The target is a PucR C-terminal helix-turn-helix domain-containing protein from Caryophanon tenue, and the sequence used may be a single domain of it. Its binding site is largely helical, joining the C-terminal helix to a stretch near the N-terminus and a small patch from the middle of the chain.

Target sequence: MQHVLLFLQRADPSQLVSYYETVIGALIDYDQRQDAQLLYTLQIYFEHNGNLNKTAKQLNLSLPGLRYRIEKIESLISVDIKTGDGRFQCQLALQFYYAVQAIHF

Starting binder, a 71-residue minibinder: SEEERQWEKFKKAMKKFIKLLRERAKESEEEKEKLYELLRALAVALSEALAKGNIEAAVEAVEKLIEILEQ

The two are predicted to dock like this:
Amino acid sequence: MQHVLLFLQRADPSQLVSYYETVIGALIDYDQRQDAQLLYTLQIYFEHNGNLNKTAKQLNLSLPGLRYRIEKIESLISVDIKTGDGRFQCQLALQFYYAVQAIHF
Amino acid sequence: SEEERQWEKFKKAMKKFIKLLRERAKESEEEKEKLYELLRALAVALSEALAKGNIEAAVEAVEKLIEILEQ
Repeated sequence: MQHVLLFLQRADPSQLVSYYETVIGALIDYDQRQDAQLLYTLQIYFEHNGNLNKTAKQLNLSLPGLRYRIEKIESLISVDIKTGDGRFQCQLALQFYYAVQAIHF
Repeated sequence: SEEERQWEKFKKAMKKFIKLLRERAKESEEEKEKLYELLRALAVALSEALAKGNIEAAVEAVEKLIEILEQ
């Protein structure tokens, strides 16, 4: 929580980008290079509150396929998506990322 | 829980806000700088709300910015 607040308190658009890059930047880079859809996977995972069965169904993935993606996401980012604080940080980072994308793309 | 309920409200409000940002950004390249200022204002408001542990204030901040975009 406190690291999120430090970035947000700077009130600078470049710092907003720096915030979500710190949290999910590795996923953004990986998806661009590999066309892997890990960001989308993480978004759907949070929309289902971490329910693997519902997430896999919406993504048209097998459970092993989804587990592989979740493990890859966990290996690429430093926050723990299975904790309350980690989920909050990632969800906030995703929202800001999508807001910036909406403005420019 | 109440925290989960407020978080769901926040996500719903942000979804609407992002949709409005996208619509306004398509109207004009000049508008994009104004939209960045609104997003920066949101970031400041969220920082204050979350520092106080007040997710409801965060929801209200998003809702106020939605009203600005709808004018």

All structures and outcomes here are computed predictions, and none was measured in an assay. The binder faced the site with its helices 1 and 2. Each step made one mutation in the binder and was compared with the current lead, the best design up to that point.

L21F, in helix 1, weakened the modelled interaction. The leucine had rested against target A99 and I103, and with phenylalanine no reliable binding arrangement emerged. A rigid aromatic ring may have been too bulky for that spot.

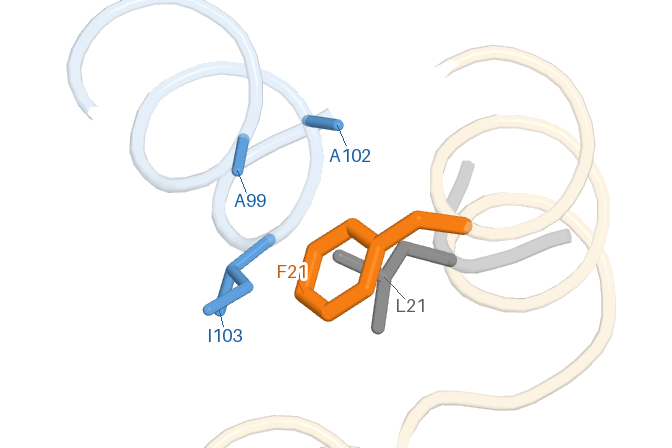
L21F beside target A99, A102 and I103, with the old side chain gray, the new one orange and target residues blue. In every panel, a dashed line is a polar contact in that particular model; some don't hold up in repeat predictions, and the text doesn't count them.

R40S, in helix 2, improved the modelled interface and became the current lead. Arginine had lain along target A11, D12 and P13, and serine kept A11 and P13. Binder Y36 also reached target V100, and binder V44 reached target R10. Removing a positive charge near R10 may have helped the helix settle.

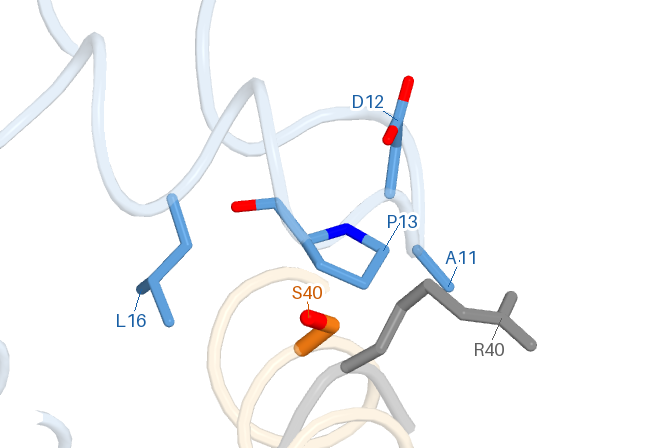
R40S with target A11, D12, P13 and L16.

A25I was predicted to be severely damaging. The helix 1 alanine had touched target I103, whereas the variant could not be placed with confidence. The approach there was probably too close for a branched side chain.

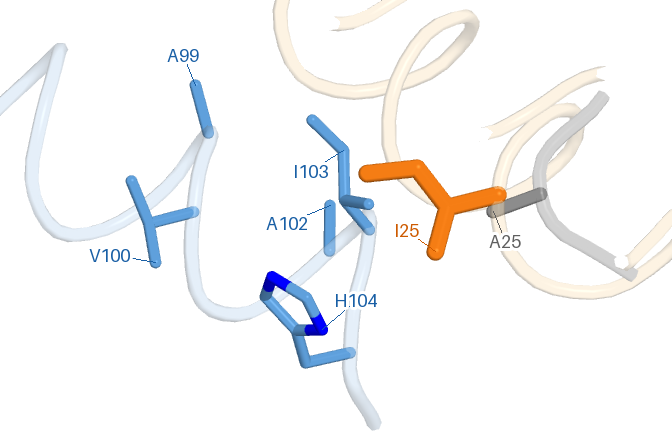
A25I, overlaid on the earlier design's pose, with target A99, V100, A102, I103 and H104.

With A43I, the modelled interface deteriorated sharply. This helix 2 alanine had sat against target F96, and isoleucine left no dependable pose. The extra bulk may have held the helix away from the aromatic ring.

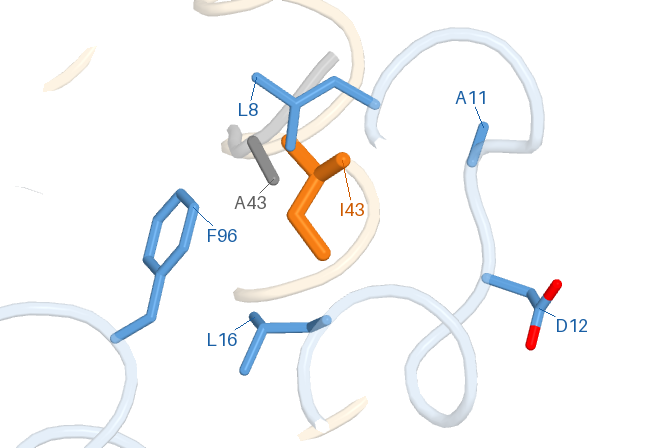
A43I with target L8, A11, L16 and F96.

K32Y made the modelled interaction much weaker. The lysine, in helix 2, had leaned on target I103, presumably through its flexible hydrocarbon stem. With tyrosine the binding mode was uncertain, so no new contacts could be read.

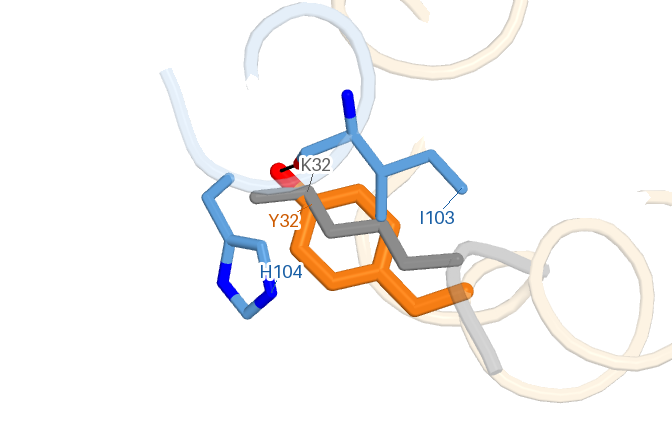
K32Y with target I103 and H104.

K32F was likewise predicted to be very damaging. It too replaced the lysine contact on target I103 and yielded no credible complex. Since phenylalanine lacks tyrosine's hydroxyl, the likelier problem in both cases was the ring or the lost charge.

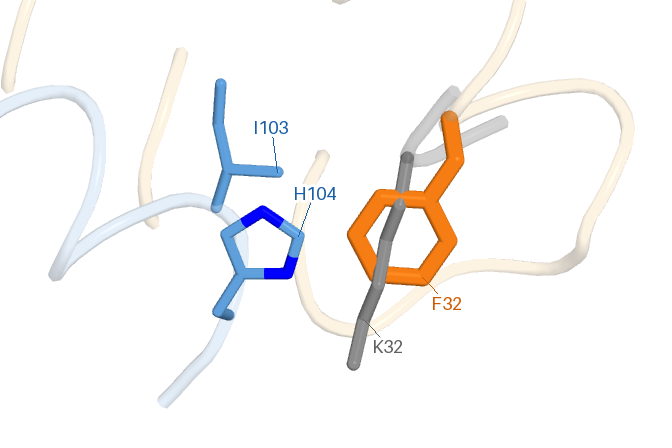
K32F, overlaid on the earlier design's pose, with target I103 and H104.

K11R, in helix 1, greatly strengthened the modelled interaction and was carried forward. Lysine had hydrogen-bonded to target N49 and the backbone of target F46. Arginine kept those bonds, packed against F46 and added a hydrogen bond to target Q91, while binder L46 and L50 picked up target L92. Its flat, donor-rich tip plausibly bridged this patch better than an amine could.

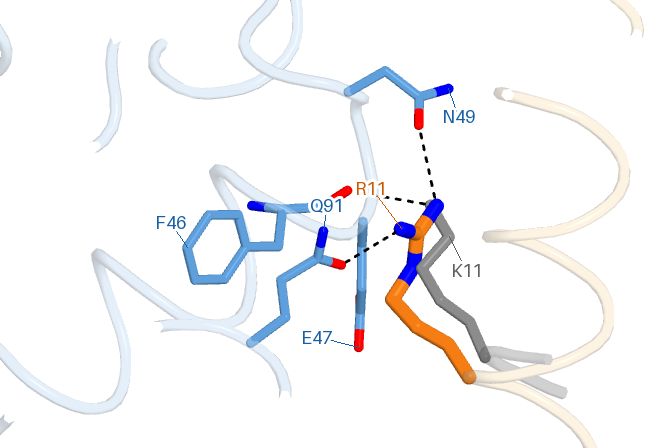
K11R with target F46, E47, N49 and Q91.

R11H was predicted to be advantageous in turn, and gave the new lead. Histidine lost the bond to target N49 but kept the bonds to Q91 and the F46 backbone, and it packed on both F46 and E47. This suggested that a planar, hydrogen-bonding group mattered more than length or a full positive charge.

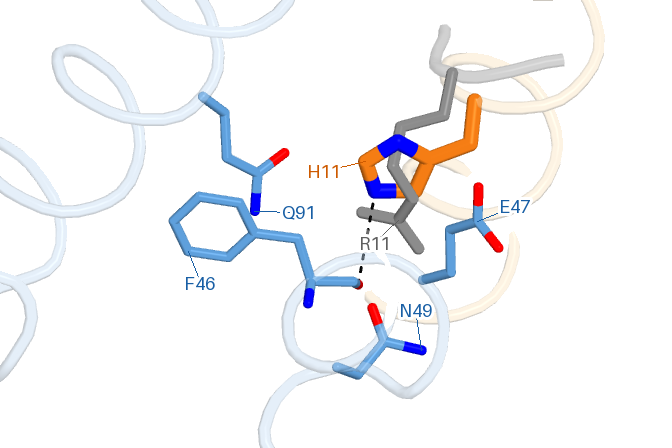
R11H with target F46, E47, N49 and Q91.

After Y36N, the modelled interface deteriorated badly. The helix 2 tyrosine had covered target P13, V100, I103 and H104, whereas asparagine offered only a hydrogen bond to H104. The binder shifted, and its H11 lost hold of target F46. A short polar group apparently could not replace the packing on this mostly nonpolar patch.

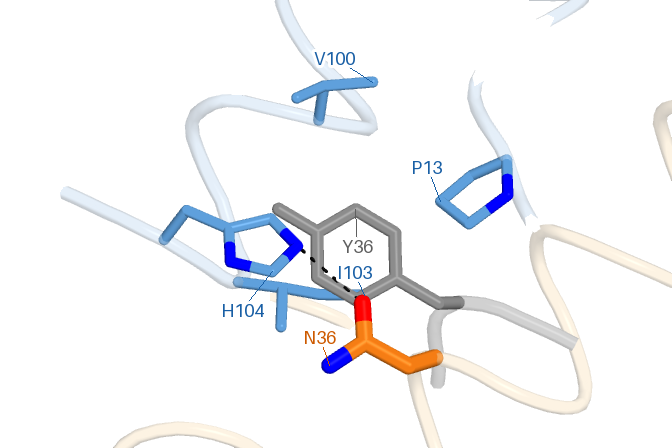
Y36N with target P13, V100, I103 and H104.

W7L left the modelled interaction far weaker. The helix 1 tryptophan had spanned target F88 and Q91, but leucine reached only F88. Binder H11 moved toward those residues and away from target F46 and E47, so the large ring may also have helped keep its neighbor in position.

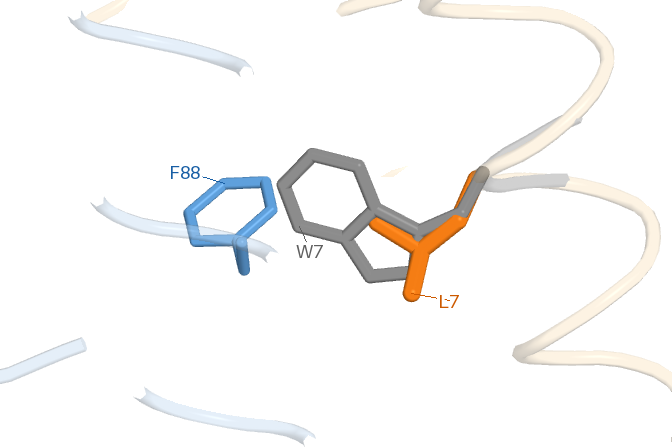
W7L with target F88, the old binder overlaid on the new pose.

L39Y was predicted to be highly damaging. This helix 2 leucine had nestled among target L16, F96 and A99, and no trustworthy pose was found with tyrosine. That nonpolar hollow probably had little room for a longer ring with a polar tip.

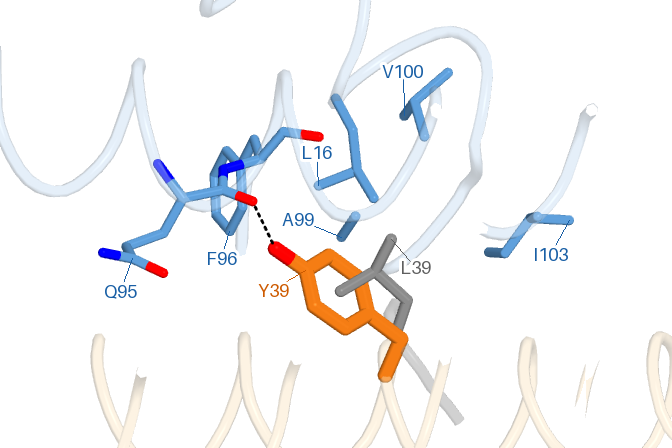
L39Y with target L16, F96, A99 and V100.

Y36M strengthened the modelled interaction and joined the lead. Methionine covered the same target residues as tyrosine, P13, V100, I103 and H104, so the contacts alone did not explain the gain. Together with the asparagine result, it suggested a need for nonpolar reach, which a flexible chain could supply without a ring.

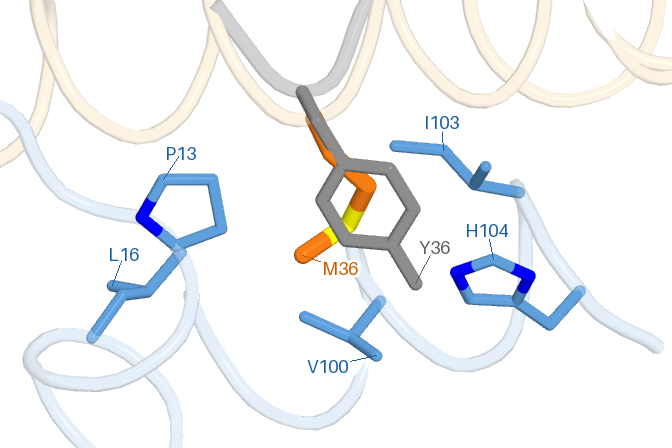
Y36M with target P13, V100, I103 and H104.

W7L, repeated on the lead that now carried M36, was again predicted to be damaging, though less severely. Leucine once more held target F88 without Q91, and binder H11 lost its contact with target E47 and its bond to Q91. In both backgrounds, shrinking the tryptophan disturbed the neighboring histidine.

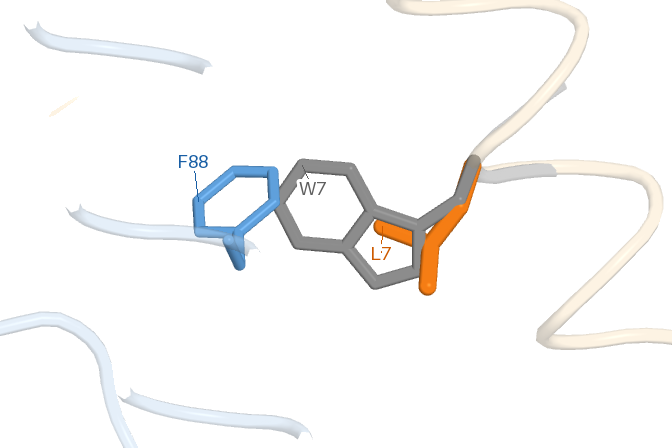
W7L in the M36 background with target F88, the old binder overlaid on the new pose.

With I18S, the modelled interaction became much weaker. Isoleucine in helix 1 had packed against target Y98 and A99, while serine only grazed them and A102. The small polar side chain probably left this hydrophobic surface poorly covered.

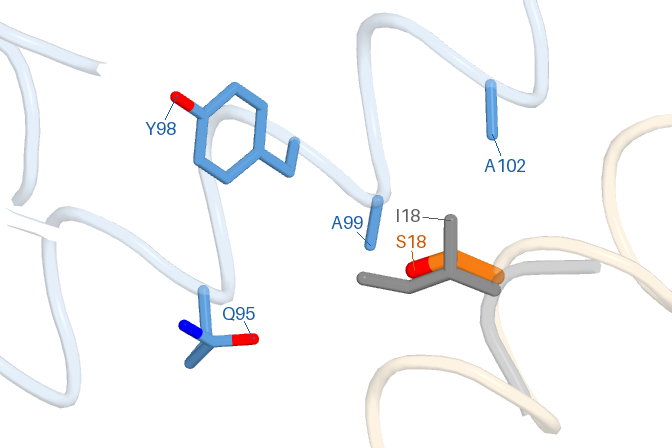
I18S with target Y98, A99 and A102.

E8S was predicted to be tolerated, with no real change, and the current lead stayed. Glutamate and serine alike only brushed target N49, consistent with this helix 1 position contributing little.

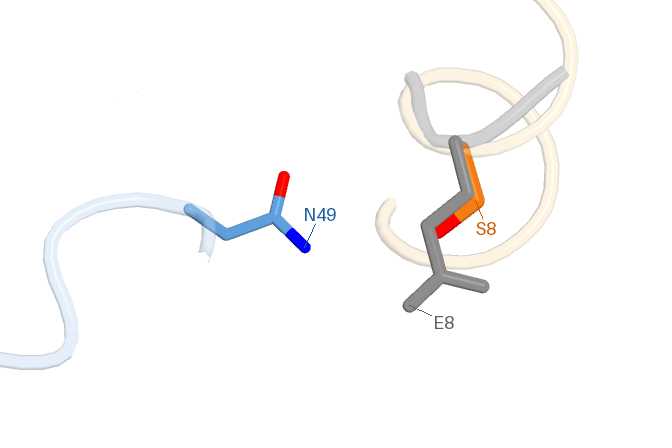
E8S with target N49.

S40M left the modelled interface about as good as before and was not adopted. Methionine kept serine's contacts with target A11, D12 and P13 and extended to L16, but binder M36 lost target V100 and binder V44 lost target R10 and A11. Since a long neutral chain was acceptable, arginine's earlier drawback was probably not length alone.

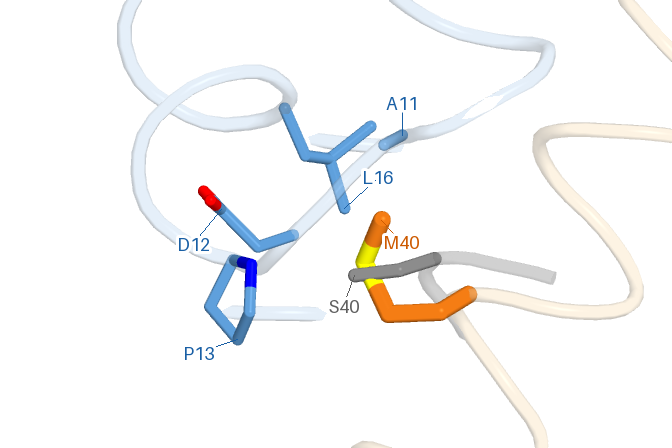
S40M with target A11, D12, P13 and L16.

R22M made the modelled interface deteriorate markedly. Both side chains at this helix 1 position packed on target A102, so the local contact did not account for the result. Farther away, binder W7 lost target Q91 and binder L46 lost target L92, hinting at a subtle change in seating.

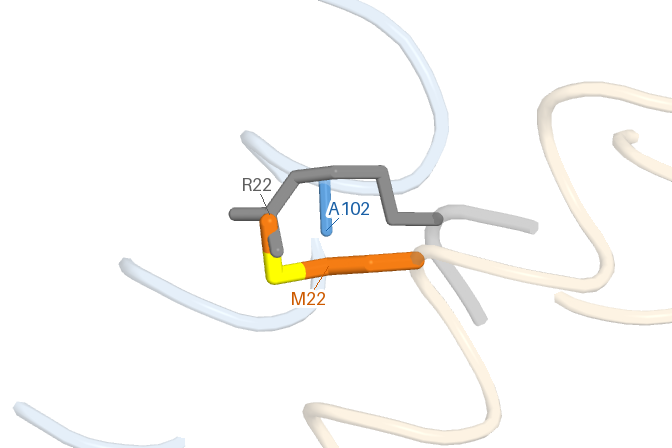
R22M with target A102.

F10W was predicted to be tolerated but brought no clear gain, so the lead was unchanged. The helix 1 phenylalanine had scarcely reached target L92 and Q95, and tryptophan packed on both. Binder S47 also gained a hydrogen bond to the backbone of target L8. Why the added contact did not help was unclear.

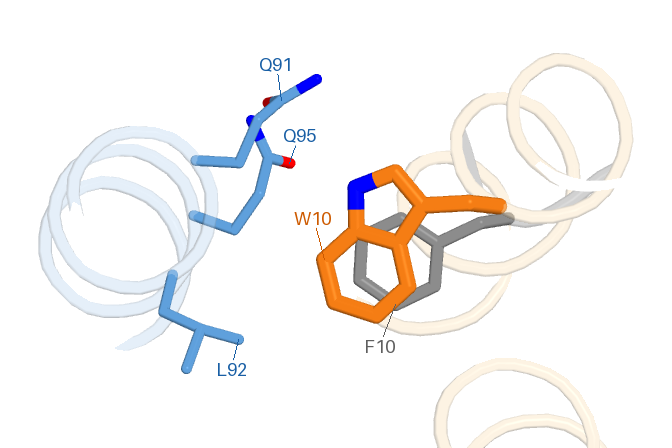
F10W with target Q91, L92 and Q95.

R22F weakened the modelled interaction, even though phenylalanine kept arginine's contact with target A102 and added F105. Both nonpolar replacements had now fared worse, which suggested that arginine's charge or polarity mattered in a way the contacts did not reveal.

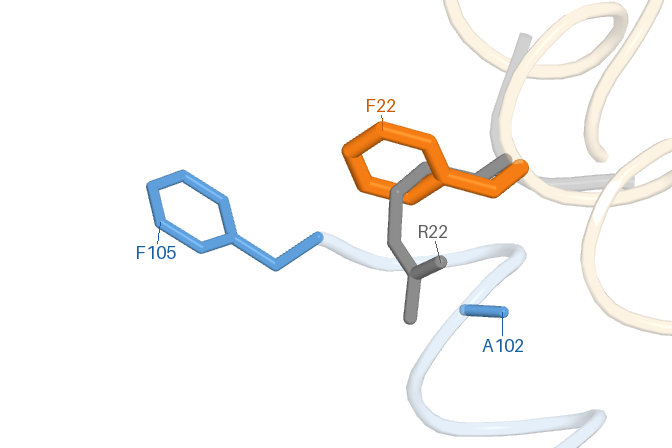
R22F with target A102 and F105.

The best design overall carried K11H (reached through arginine), Y36M and R40S. Its interface was modelled with confidence, and its predicted binding was far better than that of the starting binder.

Best design: SEEERQWEKFHKAMKKFIKLLRERAKESEEEKEKLMELLSALAVALSEALAKGNIEAAVEAVEKLIEILEQ

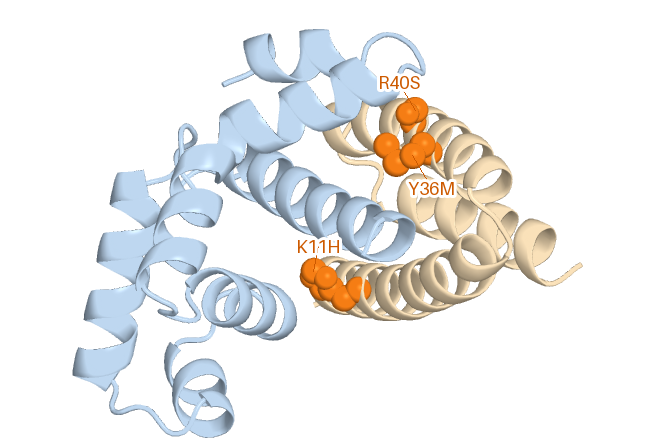
The final complex, with the target pale blue, the binder pale orange and side chains that differ from the start shown as orange spheres.

The predictions favored a closely fitted, largely nonpolar face against the target's C-terminal helix. On the binder, that meant tryptophan at 7 over target F88 and Q91, isoleucine at 18 on target Y98 and A99, and leucines at 21 and 39 around target A99. Binder position 36 needed a sizeable hydrophobic side chain across target P13, V100, I103 and H104, with methionine the best tried. The main polar anchor was binder position 11, where histidine, followed by arginine, best linked the backbone of target F46 to target Q91. At binder position 40, neutral serine or methionine suited the loop around target A11.

The predictions argued against putting isoleucine in place of binder A25 or A43, aromatic rings at 21, 32 or 39, smaller side chains at 7 or 18, a short polar one at 36, and nonpolar replacements for R22. Binder positions 8 and 10 accepted the changes tried, but extra contact alone did not reliably strengthen predicted binding.